Researcher: The target is an HPt domain-containing protein from Oceanospirillaceae, possibly just one domain of it, and the binder is a nanobody.

Target: MIDLDSLNMLKDIMEEEFQPLIELYIRDSDRRFPEMRQALQEGDCESVRMTVHSFKGASSNVCAVELAEQAYSVEKMAIAGDTAHLRGAIDELEQSYLRVRQQLNSLL

Starting nanobody: QVQLVESGGGLVQAGGSLRLSCAASGFTFGPILMAWYRQAPGKEREWVAAITYLYGLTRYADSVKGRFTISRDNAKNTVYLQMNSLKPEDTAVYYCNVVGLSRNGRLKEYWGQGTQVTVSA

Here is the predicted structure of the unmutated complex.
């Protein structure tokens, strides 16, 4: 979930640029989950790591701290090559992302 | 500890240019929003320009549009302000401002100590 006070502060500072920031974040993030799943299906844990690393950084930049921390846990699994747990972790991360996505859209 | 170090201020004649730099360090998640503010003696601090760390989206105060350009180098966590066509009314202490996440995950503002810009007629 997002800290709404922090997100409203960002919205107030950025004014008309807040909407483009959020739209770009959502566009990129919507693409990252299919990319991670495809990489995992191919056994490519390094591509999973790189993609979730980018998602982690982007999520912190929209004030989604818990989501970024969850993304970091997935990143650590990818570094370790823990393919047995990665599928489920990516699924859980996406569910968390969808809740954040809904919250972000409510502020546009 | 988050630290902000400004540089690049000085004395310049009207019509001249200066480039300010602000190097940021000590962020756990990195910065989110980087900005410049300025304060002339006896006046309130006013916002000048901002840039997002993510995607580099920029915003400018009307008084500086077309003359100032904000940019950043995310690899160095550094924000720049290129100031062209300077006017005496631009004379102020310029402050770097960075918004980022603290160690406990809450949004926090950080301020530099400021750099003096003086524009002579």
């Amino acid at each position: 979930m997002i800290d709404l006070d922090s997100l409203n502060m960002l919205k107030d500072i950025m004014e008309e640029e807040f909407q483009p920031l959020i739209e770009l974040y959502i566009r990129d993030s919507d693409r990252r989950f299919p990319e991670m799943r495809q990489a995992l299906q191919e056994g490519d844990c390094e591509s999973v790591r790189m993609t979730v690393h980018s998602f982690k950084g982007a999520s912190s930049n929209v004030c989604a701290v818990e989501l970024a921390e969850q993304a970091y846990s997935v990143e650590k699994m990818a570094i370790a090559g823990d393919t047995a747990h990665l599928r489920g972790a990516i699924d859980e991360l996406e569910q968390s992302y969808l809740r954040v996505r809904q919250q972000l859209n409510s502020l546009l | 500890q988050v630290q902000l170090v400004e540089s690049g201020g000085g004395l310049v004649q009207a019509g001249g240019s200066l480039r300010l730099s602000c190097a940021a360090s000590g962020f756990t998640f990195g910065p989110i929003l980087m900005a410049w503010y300025r304060q002339a003696p006896g006046k309130e601090r006013e916002w000048v320009a901002a840039i997002t760390y993510l995607y580099g989206l920029t915003r400018y105060a009307d008084s500086v549009k077309g003359r100032f350009t904000i940019s950043r180098d995310n690899a160095k966590n550094t924000v720049y302000l290129q100031m062209n066509s300077l006017k005496p009314e631009d004379t102020a202490v310029y402050y770097c401002n960075v918004v980022g996440l603290s160690r406990n995950g809450r949004l926090k503002e950080y301020w530099g100590q400021g750099t003096q810009v003086t524009v002579s007629a």

How does it sit?

Modeller: The structures are computed, and so is every verdict on binding; nothing is measured. Numbering runs sequentially along each chain, without an antibody scheme. The nanobody covers a mostly helical surface, with CDR1 against the target's Ile13, Met14, Ser60 and Asn61. CDR2 lies over the target's Leu21 and Leu24 and reaches its acidic Glu15–Glu17 loop, while CDR3 meets target residues Asp3, Met9 and Val65.

Researcher: I'll name mutations on the nanobody and their partners on the target, comparing each mutant with the template, the best design so far. Take Leu33 to Val, Thr52 to Ala and Arg106 to Lys. Leu33 rests on Leu10, Ile13 and Met14, Thr52 touches Met14, and Arg106 pairs with Asp3.

Modeller: Predicted binding is about the same, so the template stays. Val33 keeps only Ile13, Ala52 still meets Met14, and Lys106 preserves the salt bridge. Leucine's full reach at 33 seems dispensable.

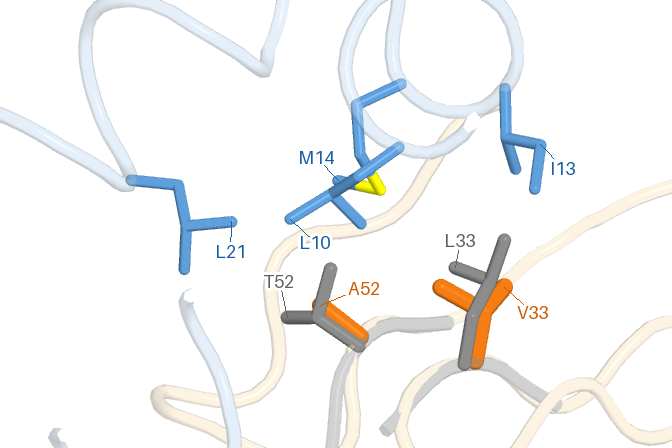
Leu33 to Val and Thr52 to Ala near Leu10, Ile13 and Met14, with old side chains gray, new ones orange and target residues blue. These views use one predicted model apiece and draw its polar contacts as dashes; a bond that most other predictions lack is treated as absent in the text.

Researcher: What about Phe29 to Tyr in CDR1 and Val99 to Ala in CDR3? Phe29 lies against Ser60, and Val99 grazes Met9 and Ile13.

Modeller: This mutant comes out ahead in the prediction and becomes the template. Tyr29 hydrogen-bonds to Glu69, while Ala99 has no lasting contact. The added hydroxyl plausibly helps, though neither mutation is seen alone.

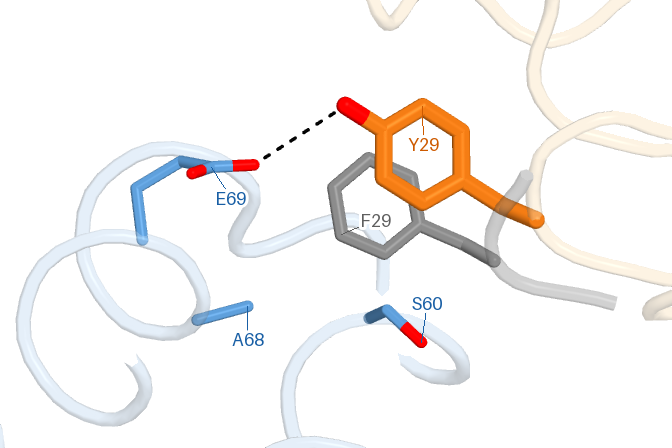
Phe29 to Tyr, with the target's Ser60 and Glu69.

Researcher: Then Tyr29 to Leu, Leu54 to Thr and Arg106 to Tyr? Tyr29 bonds to Glu69, Leu54 in CDR2 nestles against Leu21, Ala58 and Asn61, and Arg106 now only brushes Asp3 and Ser6.

Modeller: The modelled interaction gets much weaker. Leu29 cannot make the Glu69 bond, and Tyr106 stays marginal. Thr54 bonds to the backbone of the target's Gly57 but loses Leu21. Both losses may contribute.

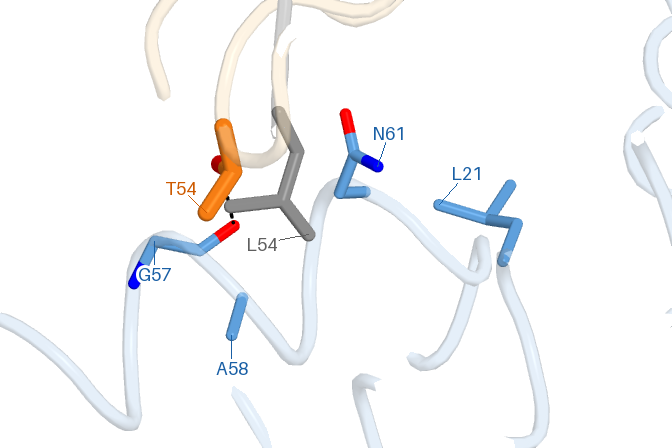
Leu54 to Thr among the target's Leu21, Gly57, Ala58 and Asn61.

Researcher: Consider Leu54 to Tyr, Gly105 to Leu and Leu107 to Pro. Leu54 has those same partners, Gly105 skims Val65, and Leu107 touches Ser6, Met9 and Leu10, with a backbone hydrogen bond to Ser6.

Modeller: The predicted effect is strongly negative. Tyr54 bonds to the target's Arg32 and Asn61, and Leu105 reaches Glu69, but 54 again loses Leu21. Pro107, which has no backbone NH, gives up the Ser6 bond along with Met9 and Leu10. The new contacts apparently cannot replace the hydrophobic ones.

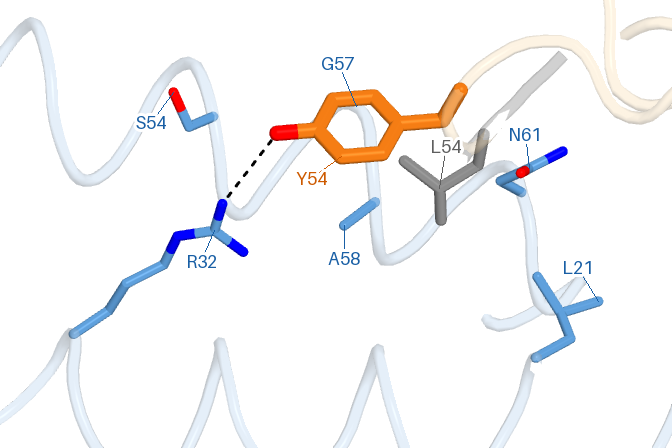
Leu54 to Tyr, with the target's Leu21, Arg32, Ala58 and Asn61.

Researcher: And Leu33 to Ala with Arg106 to Lys? Leu33 currently touches Ile13 and Met14, while Arg106 hardly reaches Asp3 or Ser6.

Modeller: Predicted binding is stronger, and both carry forward. Lys106 forms a salt bridge with Asp3, Ala33 makes only faint contacts, and the nanobody's Ile32 gains Leu10. A small neighbor may let Ile32 settle in, but the credit cannot be divided.

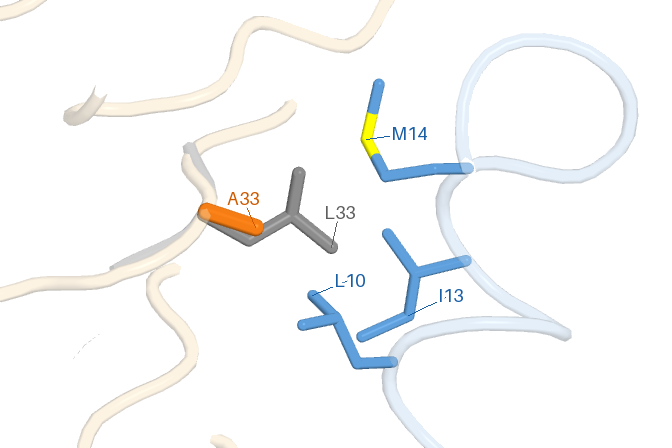
Leu33 to Ala beside the target's Leu10, Ile13 and Met14.

Researcher: How about Leu54 to Pro and Thr58 to Glu? Leu54 still contacts Leu21, Ala58 and Asn61, and Thr58 grazes Glu17.

Modeller: That falls far behind in the prediction. Pro54 retains only Asn61, Glu58 finds no stable partner, and the nanobody's Tyr55 loses Tyr25 and its bond to the Leu24 backbone. Every replacement so far at 54 loses Leu21 and disturbs Tyr55, suggesting leucine fits particularly well, although each comes with other mutations.

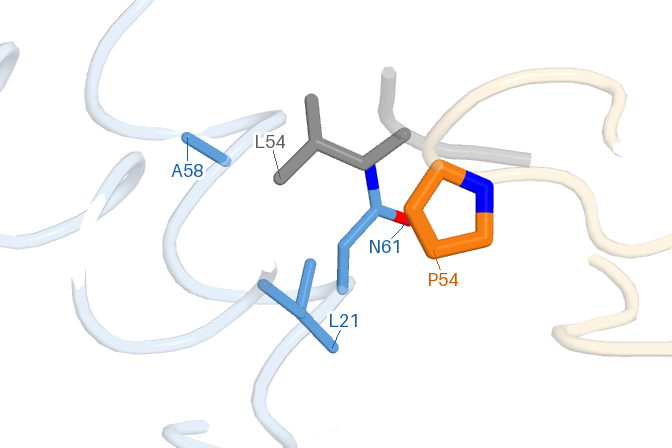
Leu54 to Pro, with the target's Leu21, Ala58 and Asn61.

Researcher: Try Tyr53 to Ser, Thr58 to Ala and Glu109 to Gln. Tyr53 and Thr58 brush Asn61 and Glu17 respectively, and Glu109 in CDR3 rests on Met9.

Modeller: The predicted effect is positive, giving a new template. Ser53 and Ala58 remain peripheral, Gln109 adds Ile13, and the nanobody's Thr52 picks up Leu21. Slightly wider hydrophobic contact may explain it, but no single mutation stands out.

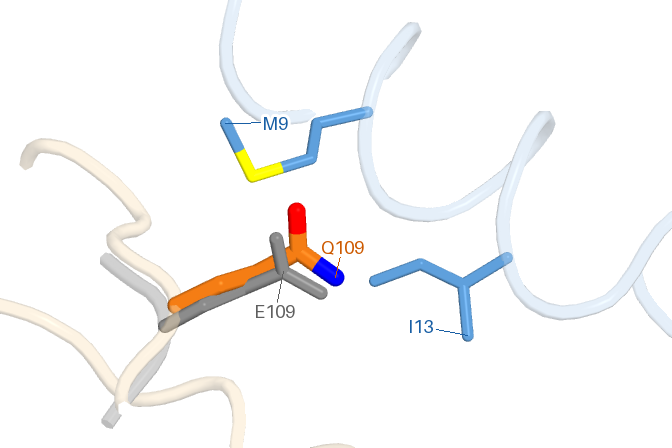
Glu109 to Gln next to the target's Met9 and Ile13.

Researcher: Within CDR3, what of Ser102 to Asp, Arg103 to Ser and Lys108 to Arg? Only Lys108 has any regular contact, a light one with Met9.

Modeller: The prediction hardly moves, and the template stands. Asp102 and Ser103 stay clear of the target, and Arg108 just skims Met9, which probably explains why the charge changes matter so little.

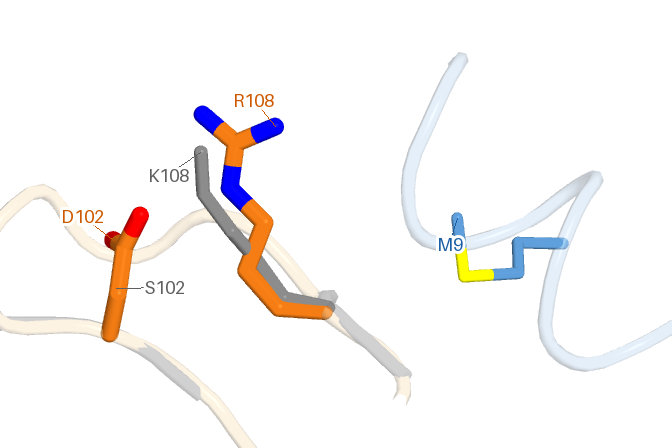
Lys108 to Arg and Ser102 to Asp, with the target's Met9.

Researcher: Now Leu57 to Gly, Arg59 to Ser and Ala99 to Gly. Leu57 covers Pro20, Leu21 and Leu24. Arg59 bonds to the backbones of Ile13 and Met14 and pairs with Glu15, while Ala99 grazes Ile13.

Modeller: By the model, this one is far less likely to bind. Gly57 leaves the hydrophobic patch, and Gly99 stays marginal. Ser59 bonds to Glu17 but loses the salt bridge and both backbone bonds, and the nanobody's Tyr29 lets go of Glu69. Two CDR2 anchors probably go at once.

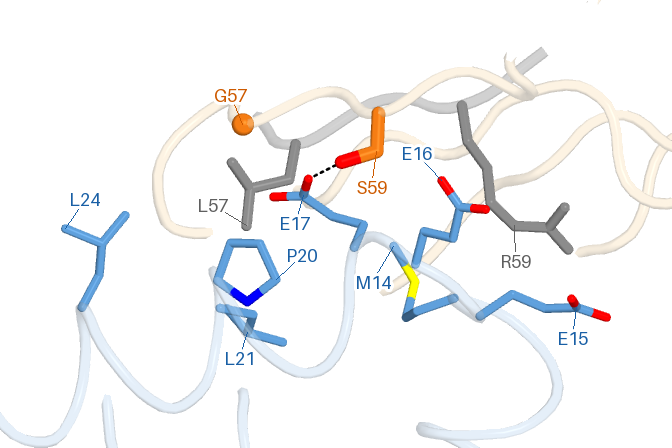
Arg59 to Ser and Leu57 to Gly, with the target's Met14, Glu15, Glu17, Pro20, Leu21 and Leu24.

Researcher: Suppose we make Ser53 to Gly and Tyr55 to Met. Ser53 brushes Asn61. Tyr55 lies against Leu21, Leu24, Tyr25 and Asp28, hydrogen-bonding to Asp28 and the Leu24 backbone.

Modeller: Predicted binding is much weaker. Met55 touches Pro20, Leu21 and Leu24 but makes neither hydrogen bond, and Gly53 loses touch. The site seems to want tyrosine's ring and hydroxyl, though glycine could also loosen the loop.

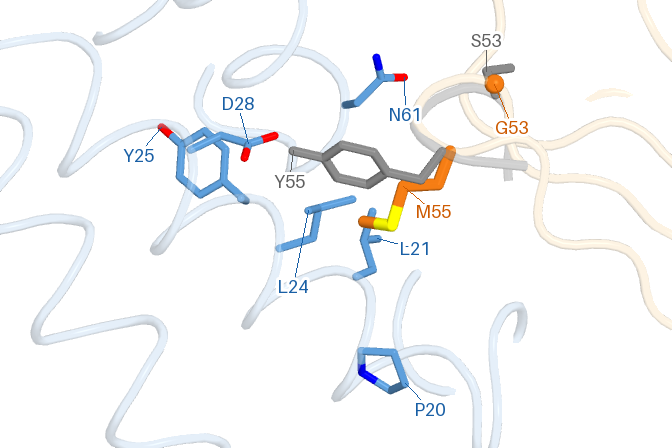
Tyr55 to Met and Ser53 to Gly, with the target's Leu21, Leu24, Tyr25, Asp28 and Asn61.

Researcher: What about Arg103 to Ser with Gln109 to Glu? Arg103 has no firm partner, and Gln109 meets Met9 and Ile13.

Modeller: The two designs are about level in the prediction, so nothing carries forward. Ser103 remains free, and Glu109 keeps Ile13 without Met9. This hints that Gln109 alone does not account for the earlier gain.

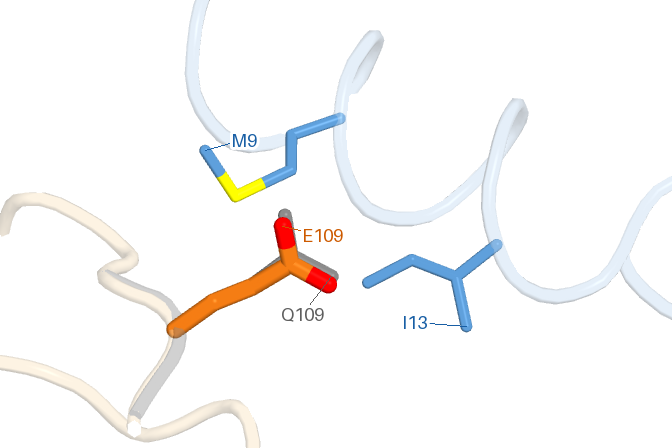
Gln109 to Glu beside the target's Met9 and Ile13.

Researcher: Take Tyr29 to Phe, Ile32 to Val and Leu57 to Gln. Tyr29 touches Val65 and bonds to Glu69, Ile32 meets Leu10 and Asn61, and Leu57 covers Pro20, Leu21 and Leu24.

Modeller: The modelled interaction gets weaker. Val32 keeps both partners, but Phe29 holds only Val65, and Gln57 trades Leu24 for Glu17. The missing hydroxyl and a polar group on a hydrophobic patch are both plausible causes.

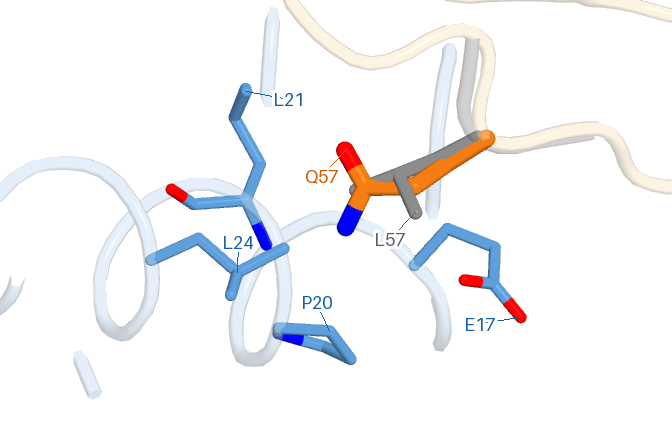
Leu57 to Gln, with the target's Glu17, Pro20, Leu21 and Leu24.

Researcher: And Ser53 to His with Leu101 to Met? Ser53 is just within reach of Asn61, while Leu101 in CDR3 rests on Ser60, Cys63 and Val65.

Modeller: The predicted effect is neutral, leaving the template in place. His53 leans on Asn61, and Met101 keeps Cys63 and Val65 but drops Ser60. Both positions appear to allow some variation.

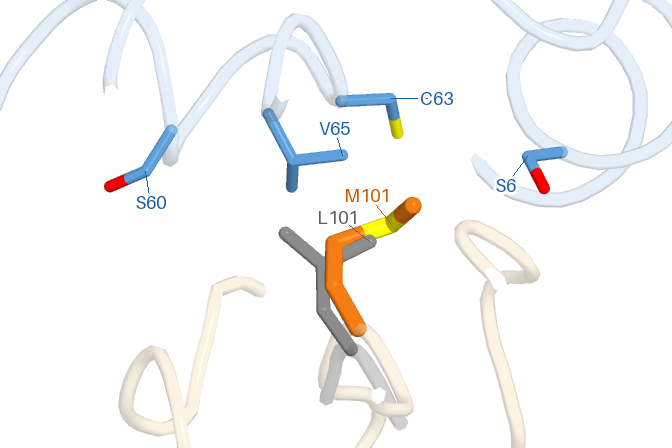
Leu101 to Met near the target's Ser60, Cys63 and Val65.

Researcher: How do Ala50 to Gly, Thr52 to Val and Arg59 to His fare? All three touch Met14. Thr52 also meets Leu21, and Arg59 has its two backbone bonds and the Glu15 salt bridge.

Modeller: They come out far behind in the prediction. Val52 preserves its contacts, but Gly50 loses Met14. His59 keeps the Met14 backbone bond while losing Ile13 and Glu15. Shorter and mostly uncharged, histidine probably suits this acidic loop poorly, though Gly50 may share the cost.

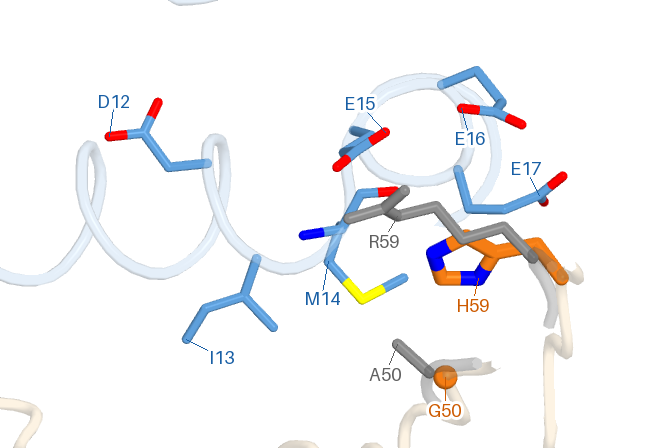
Arg59 to His and Ala50 to Gly, with the target's Ile13, Met14, Glu15 and Glu17.

Researcher: Then Ile51 to Val and Leu101 to Ile? Ile51 in CDR2 grazes Met14, and Leu101 touches Ser60, Cys63 and Val65.

Modeller: Predicted binding is essentially unchanged, so neither is adopted. Val51 stays peripheral. Ile101, like methionine, keeps Cys63 and Val65, suggesting that the Ser60 contact matters little.

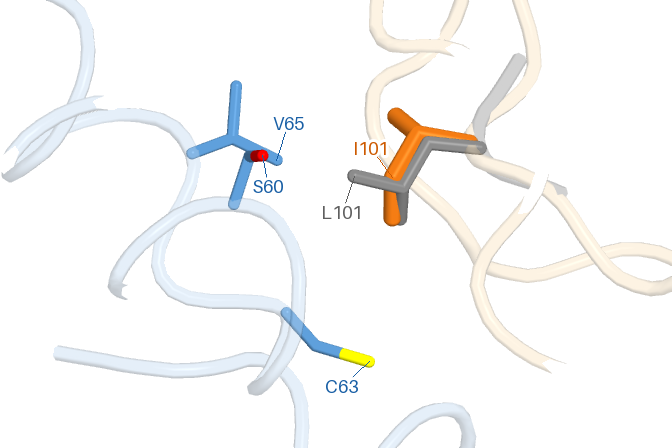
Leu101 to Ile, with the target's Ser60, Cys63 and Val65.

Researcher: What of Pro31 to Tyr and Leu57 to His? Pro31 in CDR1 skims Asn61, and Leu57 lies over Pro20, Leu21 and Leu24.

Modeller: The predicted effect is sharply negative. Tyr31 gains nothing, and His57 bonds to the Leu21 backbone but loses Leu24, as glycine and glutamine do. Leucine probably covers this patch better, though removing Pro31 might also unsettle CDR1.

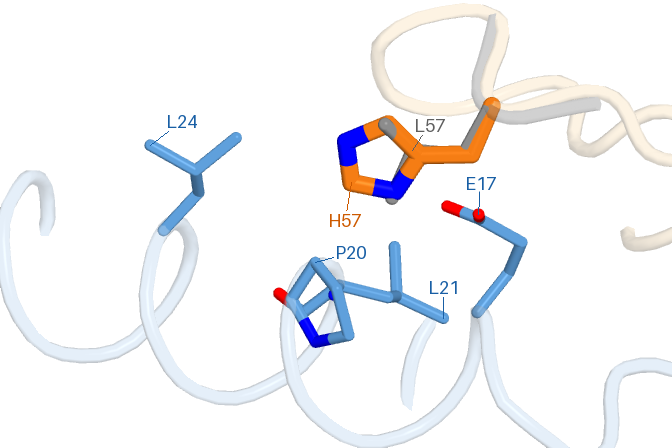
Leu57 to His among the target's Pro20, Leu21 and Leu24.

Researcher: Which design is best overall?

Modeller: The one carrying Tyr29, Ala33, Ser53, Ala58, Ala99, Lys106 and Gln109. Its predicted binding is much stronger than the starting nanobody's, and its interface is modelled with confidence.

Final nanobody: QVQLVESGGGLVQAGGSLRLSCAASGFTYGPIAMAWYRQAPGKEREWVAAITSLYGLARYADSVKGRFTISRDNAKNTVYLQMNSLKPEDTAVYYCNVAGLSRNGKLKQYWGQGTQVTVSA

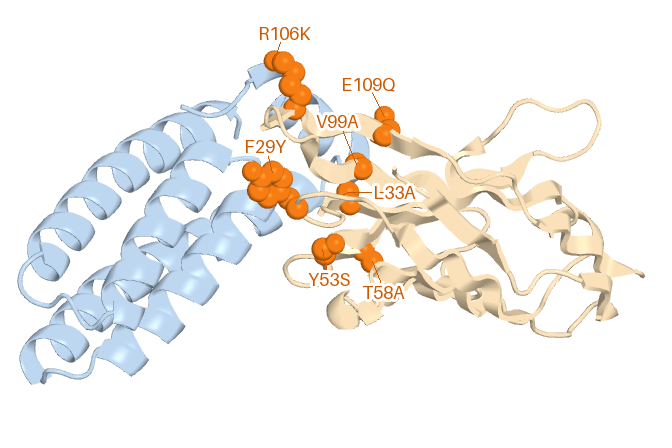
The whole final complex, with the target pale blue, the nanobody pale orange and side chains that differ from the start as orange spheres.

Researcher: So what does this target want from a binder?

Modeller: The predictions favor a CDR2 with Leu54 and Leu57 on the hydrophobic patch around the target's Leu21, Tyr55 bonding to Asp28, and a long, positive Arg59 at the Glu15 loop. Around that core, they favor Tyr29 reaching Glu69, a small residue at 33, Lys106 pairing with Asp3, and Leu107 against Ser6 and Met9. Binder position 101 accepts leucine, isoleucine or methionine against Cys63 and Val65, while 102, 103 and 108 look permissive.

Since mutations come in groups, individual roles remain inferences. Still, the predictions argue against proline at 54 or 107, shortening Arg59, removing either tyrosine's hydroxyl, and trading the CDR2 leucines' hydrophobic contacts for new hydrogen bonds.